Client: The target is an SCP domain-containing protein from Moritella yayanosii: MLLVSAVAPVVWDEQLQQSAYAHSQNMAAGDYFNHRDKQGHRVGERTYAAGYNWRAAGENIAAGQLEASVVIQGWLGSKGHCLNIMDAEYSQMGMAPYTNKNSYYGIYWTQVLATPL

The starting nanobody is: QVQLVESGGGSVQAGGSLRLSCAASGSTISNYDVAWFRQAPGKGREGVAVIVAYRSYVDAVKGRFTISQDNAKNTLYLQMNSLKPEDTAMYYCAADLNDNKGYISIRPSYFSYWGQGTQVTVSS

Predicted complex (target, then binder):
């Protein structure tokens, strides 16, 4: 969904999607739910490692929802998550789930928003 | 709350070198994302060198400037070699706590703590 603000919408980026996928996978496999992963890395370290040279990067996470539309509606209803989505600073995004039936929430979601150098 | 004090500025002829220091107190600098910014007359504040999620330099200073951190002295440094007149600016040390807040940036607005600056003047 590209409905964010009166400014230009964010554009999908494959490196941001890959970073989002890896974080969802790590949360699902490691059965944790946090912006900082078990290697101590934040969204900035992960997106840089994926090859994206960012000037700014932000992240929304969710767990348990089975569909992207439900996840996005939940984030839009949360002031902190909504501000990330609506921040005009970001120009690109990627988002990915990962499912692990043996984990506590079953499915984990990461959205990464960024602007390049 | 960290306090930052810059030193080491001054006047130098083009081609010279200076080393800026940023002494931190009240907190341990290694817990912070850190950067050097500069502001030339009539211009906005711009990033020079950062240690955030990665070490980065603006193109104009690559190969000439080096950012480094001495945790034992709680001090951030900027070694400036082969100085040019266009390097003339007020230089600022900046820091922001390396916490788990779900966003990160190299822009001035990301950094909460600033020194008062040290002037570098490069004459031709």
């Amino acid at each position: 969904m590209l409905l964010v603000s009166a400014v230009a919408p964010v554009v999908w980026d494959e490196q941001l999607q890959q970073s989002a996928y890896a974080h969802s996978q790590n949360m699902a496999a490691g059965d944790y739910f946090n912006h900082r992963d078990k290697q101590g890395h934040r969204v900035g370290e992960r997106t840089y490692a994926a090859g994206y040279n960012w000037r700014a990067a932000g992240e929304n996470i969710a767990a348990g929802q089975l569909e992207a539309s439900v996840v996005i509606q939940g984030w839009l209803g949360s002031k902190g998550h909504c501000l990330n989505i609506m921040d005009a600073e970001y120009s690109q995004m990627g988002m990915a789930p990962y499912t692990n039936k043996n984990s506590y929430y079953g499915i984990y979601w990461t959205q990464v928003l960024a602007t390049p150098l | 709350q960290v306090q930052l004090v810059e030193s080491g500025g001054g006047s130098v002829q083009a081609g010279g070198s200076l080393r800026l220091s940023c002494a931190a107190s009240g907190s341990t600098i290694s817990n912070y994302d850190v950067a050097w910014f500069r502001q030339a007359p009539g211009k906005g504040r711009e990033g020079v060198a950062v240690i955030v999620a990665y070490r980065s330099y603006v193109d104009a200073v690559k190969g000439r400037f080096t950012i480094s951190q001495d945790n034992a002295k709680n001090t951030l440094y900027l070694q400036m070699n082969s100085l040019k007149p266009e390097d003339t600016a007020m230089y600022y040390c900046a820091a922001d706590l390396n916490d788990n807040k779900g966003y990160i940036s190299i822009r001035p607005s990301y950094f909460s703590y600033w020194g008062q600056g040290t002037q570098v003047t490069v004459s031709s």

Consultant: All structures and binding effects here are predictions, untested by experiment.

Client: Numbering each chain sequentially, what do the binder changes D33->N, D99->L and Y110->T do?

Consultant: D33 forms a salt bridge with target R42, which Y110 grazes, and D99's backbone hydrogen-bonds to target R36. The variant is expected to reduce affinity sharply, and has no reliable pose. Removing acids near arginines may be responsible.

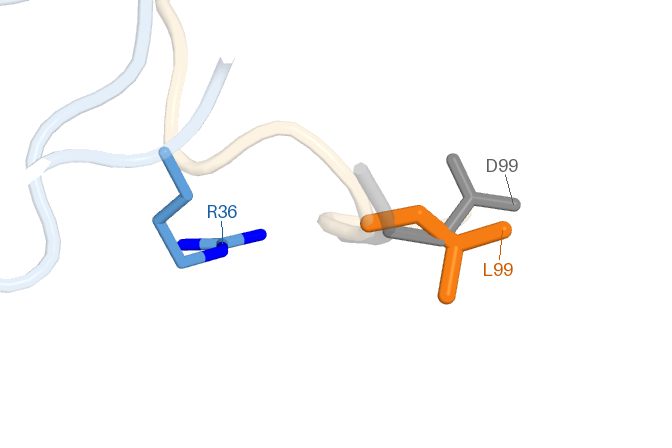
D99->L is overlaid on the parent pose near target R36, with the old side chain gray, the new orange and the target blue. The close-ups each come from a single predicted structure, whose polar contacts are dashed; the text goes by what most predictions agree on, which may be fewer bonds.

Client: What about Y54->G?

Consultant: Y54, in CDR2, rests against target Y48 and W54 and hydrogen-bonds to the latter's backbone. Predicted affinity is essentially unchanged. Glycine makes no lasting contact, but binder R55 and Y57 now reach target Y48 and L117, respectively, perhaps compensating. The parent sequence stays.

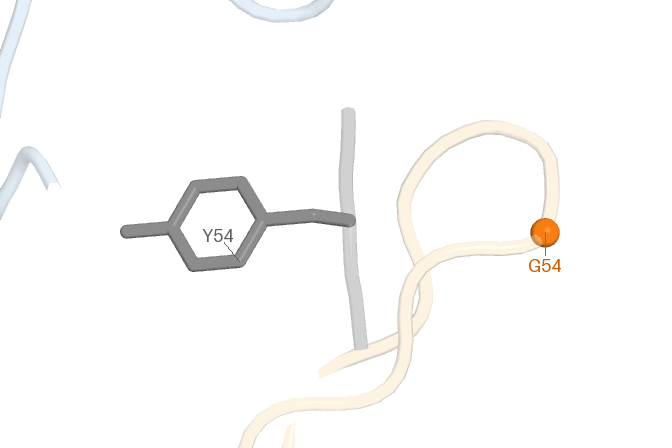
Y54->G is shown with the old binder overlaid on the new pose and no target residue near enough to draw.

Client: And D33->R, I104->N and I106->Y?

Consultant: D33 pairs with target R42, while the CDR3 isoleucines bond backbone to backbone with target A57 and R55 and lie against W54 and R55. The combination is computed to be strongly unfavorable. No dependable pose emerges; charge repulsion and lost hydrophobic packing are both plausible causes.

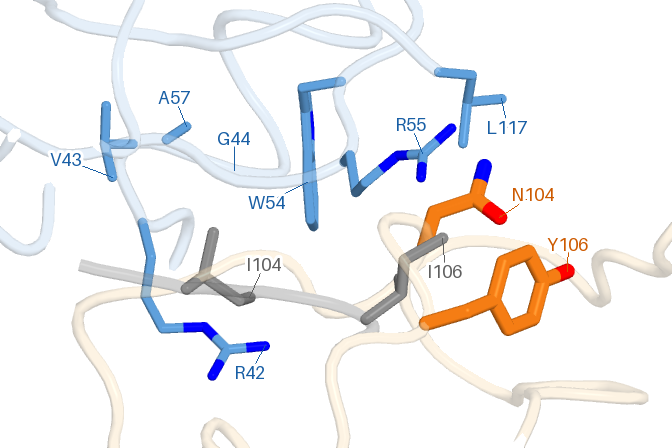
I104->N and I106->Y are overlaid on the parent pose beside target W54, R55 and A57.

Client: How about A53->E with G102->N?

Consultant: A53 touches target G44, E45 and W54, and G102 bonds to target E59's backbone. A large drop in affinity is expected. E53 meets target H41 and E45, and N102 adds contacts with target H35 and E59. However, binder Y54 and N98 lose their hydrogen bonds to the target, suggesting a poorer fit nearby.

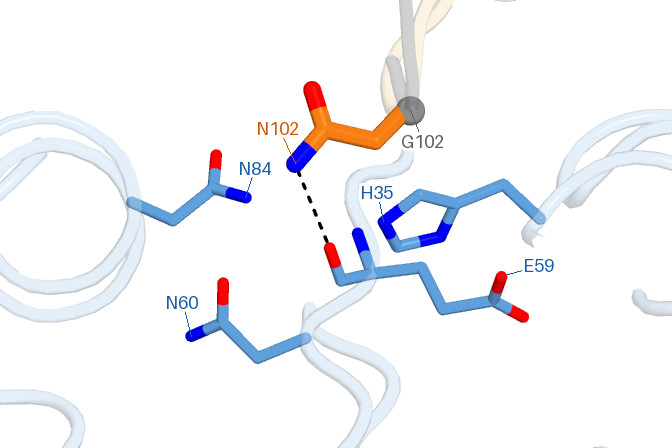
G102->N is shown with target H35, E59, N60 and N84.

Client: What happens with D33->V, I104->L and R107->S?

Consultant: D33 and R107 form salt bridges with target R42 and E89, and I104 contacts target W54 and A57. These changes are expected to reduce affinity greatly. Without a trustworthy pose, contacts cannot show which matters most.

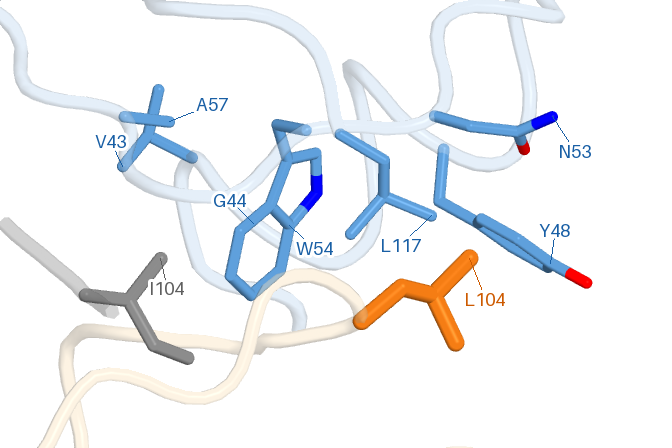
I104->L is overlaid on the parent pose near target V43, W54 and A57.

Client: And S105->K alone?

Consultant: S105 hydrogen-bonds to target R55's backbone and touches A56. Lysine is computed to be highly unfavorable, leaving the pose uncertain. Its positive charge may sit badly near target R55.

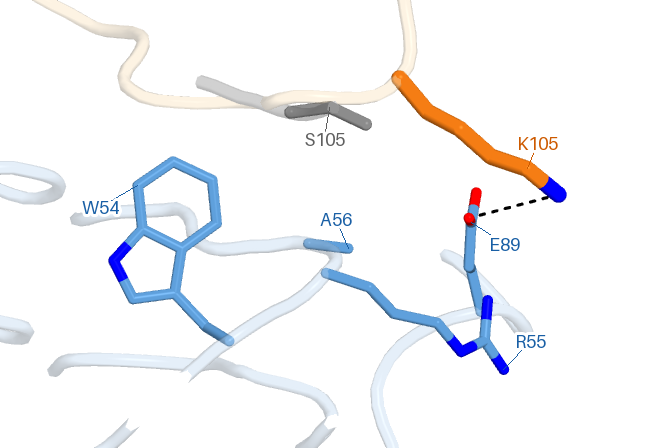
S105->K is shown with target W54, R55, A56 and E89.

Client: What about N100->D with I106->E?

Consultant: N100 hydrogen-bonds to target N34 and R36, and I106 lies against target R55. Predicted affinity falls steeply. D100 merely touches R36, while E106 keeps its backbone bond to R55 but loses the packing. Neither forms a salt bridge, so a nearby arginine apparently does not guarantee that an acid fits.

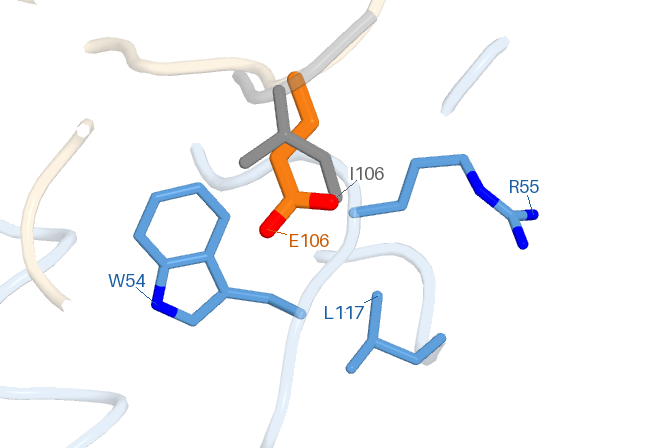
I106->E is shown with target W54, R55 and L117.

Client: And Y54->D with I104->D?

Consultant: Both original residues lean on target W54. The pair is computed to be very unfavorable, with no convincing pose. Since position 54 tolerates glycine, burying a charge at 104 is the likelier problem, though neither change is isolated.

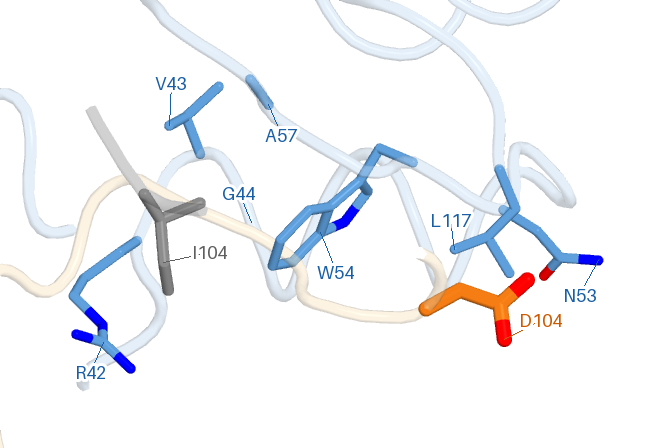
I104->D is overlaid on the parent pose near target V43, W54 and A57.

Client: What do A53->E, Y54->V and G102->N do together?

Consultant: A53 touches target G44, E45 and W54, Y54 covers target Y48 and W54, and G102 bonds to target E59. This variant is expected to enhance affinity and becomes the parent sequence. E53 hydrogen-bonds to the backbone of target R42, G44 and E45 at the start of a helix, where exposed amides suit a carboxylate. V54 touches Y48, and N102 engages target H35 and E59, although binder N98 again loses its hydrogen bonds.

Only Y54->V separates this from the unfavorable A53->E and G102->N pair, so the smaller valine probably lets the glutamate settle into place.

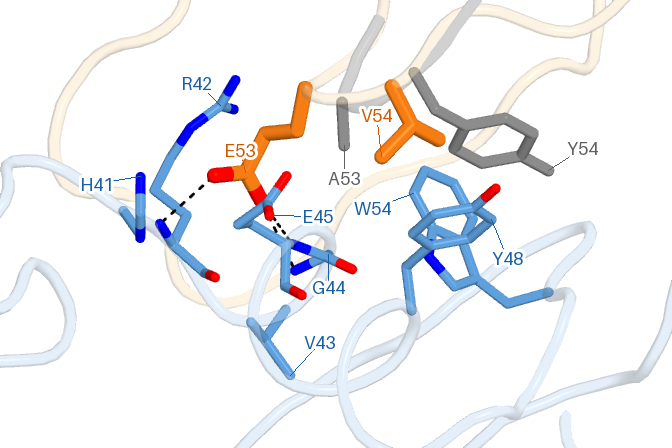
A53->E and Y54->V are shown with target R42, G44, E45, Y48 and W54.

Client: What about I104->V?

Consultant: I104 nestles among target V43, G44, W54 and A57. The change is computed to be favorable and is carried forward. Valine keeps the W54 and A57 contacts, including the backbone bond. It touches fewer residues, but may fit a tight space more comfortably.

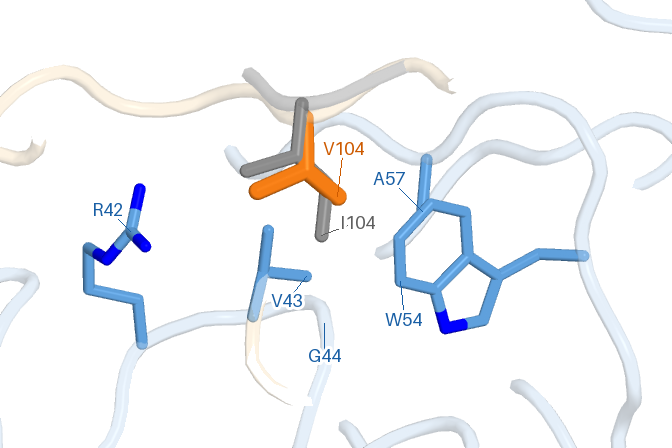
I104->V is shown with target V43, G44, W54 and A57.

Client: And N102->G?

Consultant: N102 touches target H35 and bonds to E59's backbone through both its main chain and side chain. Reverting is expected to reduce affinity substantially. Only the main-chain bond survives, which suggests the asparagine side chain matters in this parent sequence.

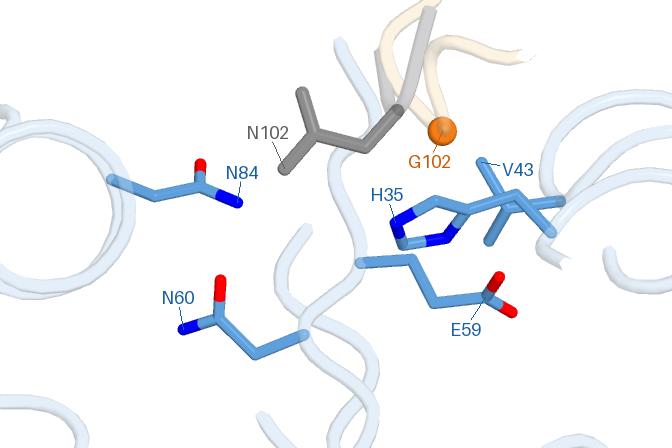
N102->G is shown with target H35, E59 and N60.

Client: How about binder R55->I with N100->G?

Consultant: Binder R55 has no persistent target contact, while N100 hydrogen-bonds to target N34 and R36. The pair is expected to enhance affinity, and both changes enter the parent sequence. Neither new residue holds the target, but D99 trades its backbone bond to R36 for a salt bridge, N98's backbone bonds to target R42, and V104 reaches target V43. Glycine may let CDR3 rearrange, although the credit cannot be divided.

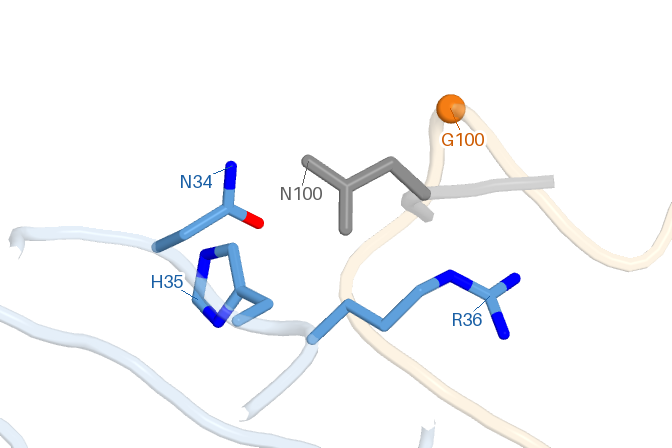
N100->G is shown with target N34, H35 and R36.

Client: What about Y103->F and I106->F?

Consultant: Y103 skims target V43, A57, G58 and Y90, and I106 rests on target W54 and R55. The result is computed to be unfavorable. F106 additionally reaches target L117, but binder V104, S105 and R107 each lose packing, perhaps because the ring displaces its neighbors.

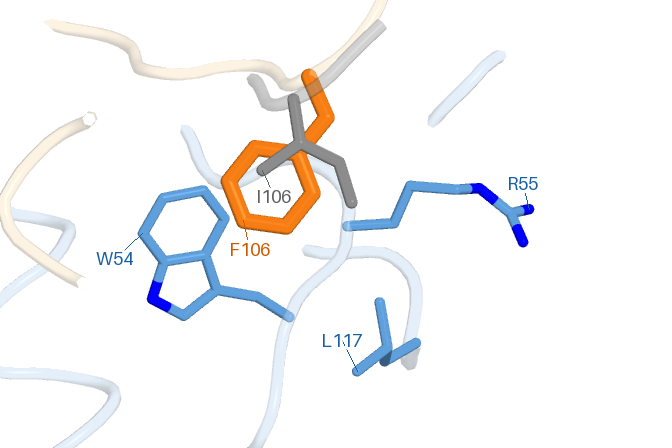
I106->F is shown with target W54, R55 and L117.

Client: And D99->N, S105->Y and R107->H?

Consultant: D99 and R107 pair with target R36 and E89, and S105 touches target A56. The variant is expected to reduce affinity sharply. Y105 gains hydrogen bonds to target D87 and Y90, but both salt bridges vanish, along with N98's bond to target R42. Those losses probably outweigh the gain.

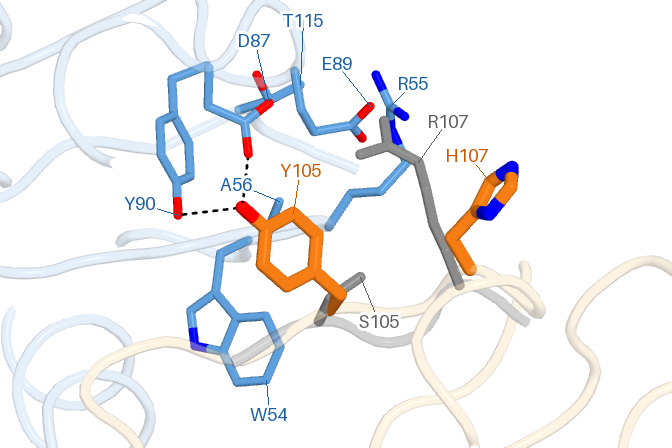
S105->Y and R107->H are shown with target A56, D87, E89 and Y90.

Client: What does D99->E do?

Consultant: D99 forms the salt bridge with target R36. The change is computed to be about neutral and is not kept. Glutamate preserves the bridge, suggesting that charge matters more than length here.

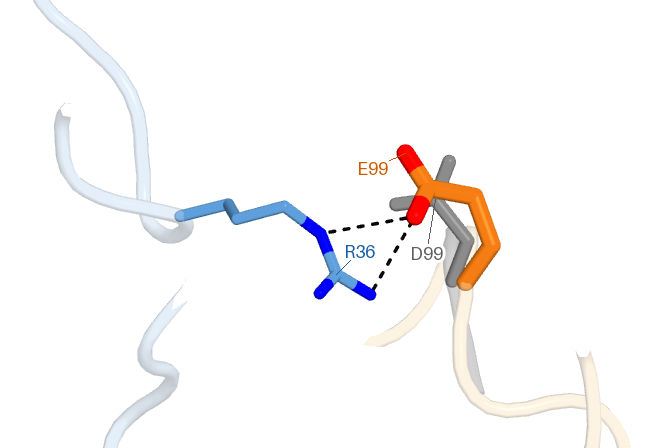
D99->E is shown with target R36.

Client: And R107->T?

Consultant: R107 pairs with target E89 but also lies against the positively charged target R55. Predicted affinity holds level, and the parent sequence stays. Threonine still touches R55, and relief from repulsion may offset the lost bridge.

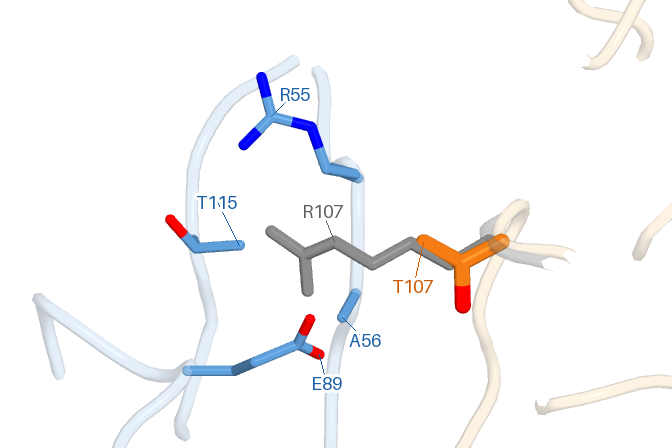
R107->T is shown with target R55, A56, E89 and T115.

Client: How about N98->D with S105->G?

Consultant: N98's backbone bonds to target R36 and R42, and S105 touches target A56. Together the changes are expected to reduce affinity. D98 bridges both arginines, but D99 loses its own bridge, G105 only brushes the target, and I106 stops packing against target R55. The neighboring acids may compete, and glycine may loosen the loop.

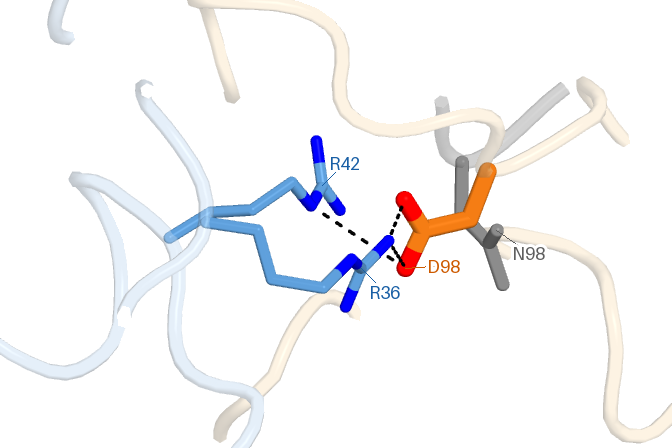
N98->D is shown with target R36 and R42.

Client: What about D33->Y, Y103->I and V104->I?

Consultant: D33 pairs with target R42, Y103 skims the surface, and V104 sits among target V43, W54 and A57. This is computed to be strongly unfavorable. I103 reaches target N84, but I104 loses V43, and R42 loses its salt bridge and its hydrogen bonds with binder E53 and N98. Disruption around R42 is a likely contributor.

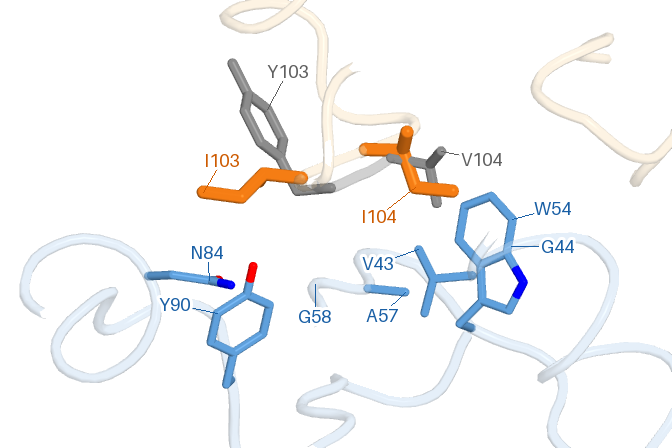
V104->I and Y103->I are shown with target V43, W54, A57 and N84.

Client: Which design comes out best?

Consultant: The one carrying A53->E, Y54->V, R55->I, N100->G, G102->N and I104->V, which together are expected to enhance affinity greatly over the start: QVQLVESGGGSVQAGGSLRLSCAASGSTISNYDVAWFRQAPGKGREGVAVIVEVISYVDAVKGRFTISQDNAKNTLYLQMNSLKPEDTAMYYCAADLNDGKNYVSIRPSYFSYWGQGTQVTVSS

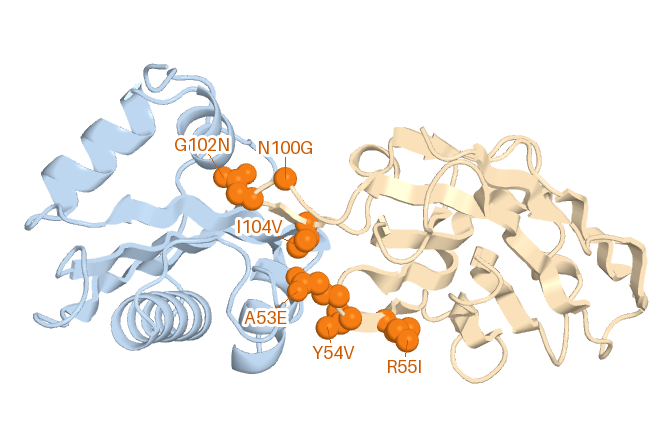
The final complex shows the target in pale blue and the binder in pale orange, with changed side chains as orange spheres.

Client: So what does this target want from a binder?

Consultant: The predictions favor a CDR3 that pairs backbone to backbone with target R55, A57 and E59. Along it, they prefer asparagine at 102, compact valine at 104, serine at 105 and hydrophobic isoleucine at 106. They also favor D33 facing target R42, either acid at 99 facing target R36, and E53 capping the target helix, with valine rather than tyrosine beside it. Binder I55 and G100 are favored as a pair, apparently indirectly, while the salt bridge from 107 seems dispensable.

They argue against lysine at 105 and against removing the side chain at 102. Less certainly, because those changes come in combinations, they discourage replacing D33, putting polar residues at 104, or putting acidic or aromatic residues at 106. New contacts that come at the cost of established ones are often computed to be a poor trade.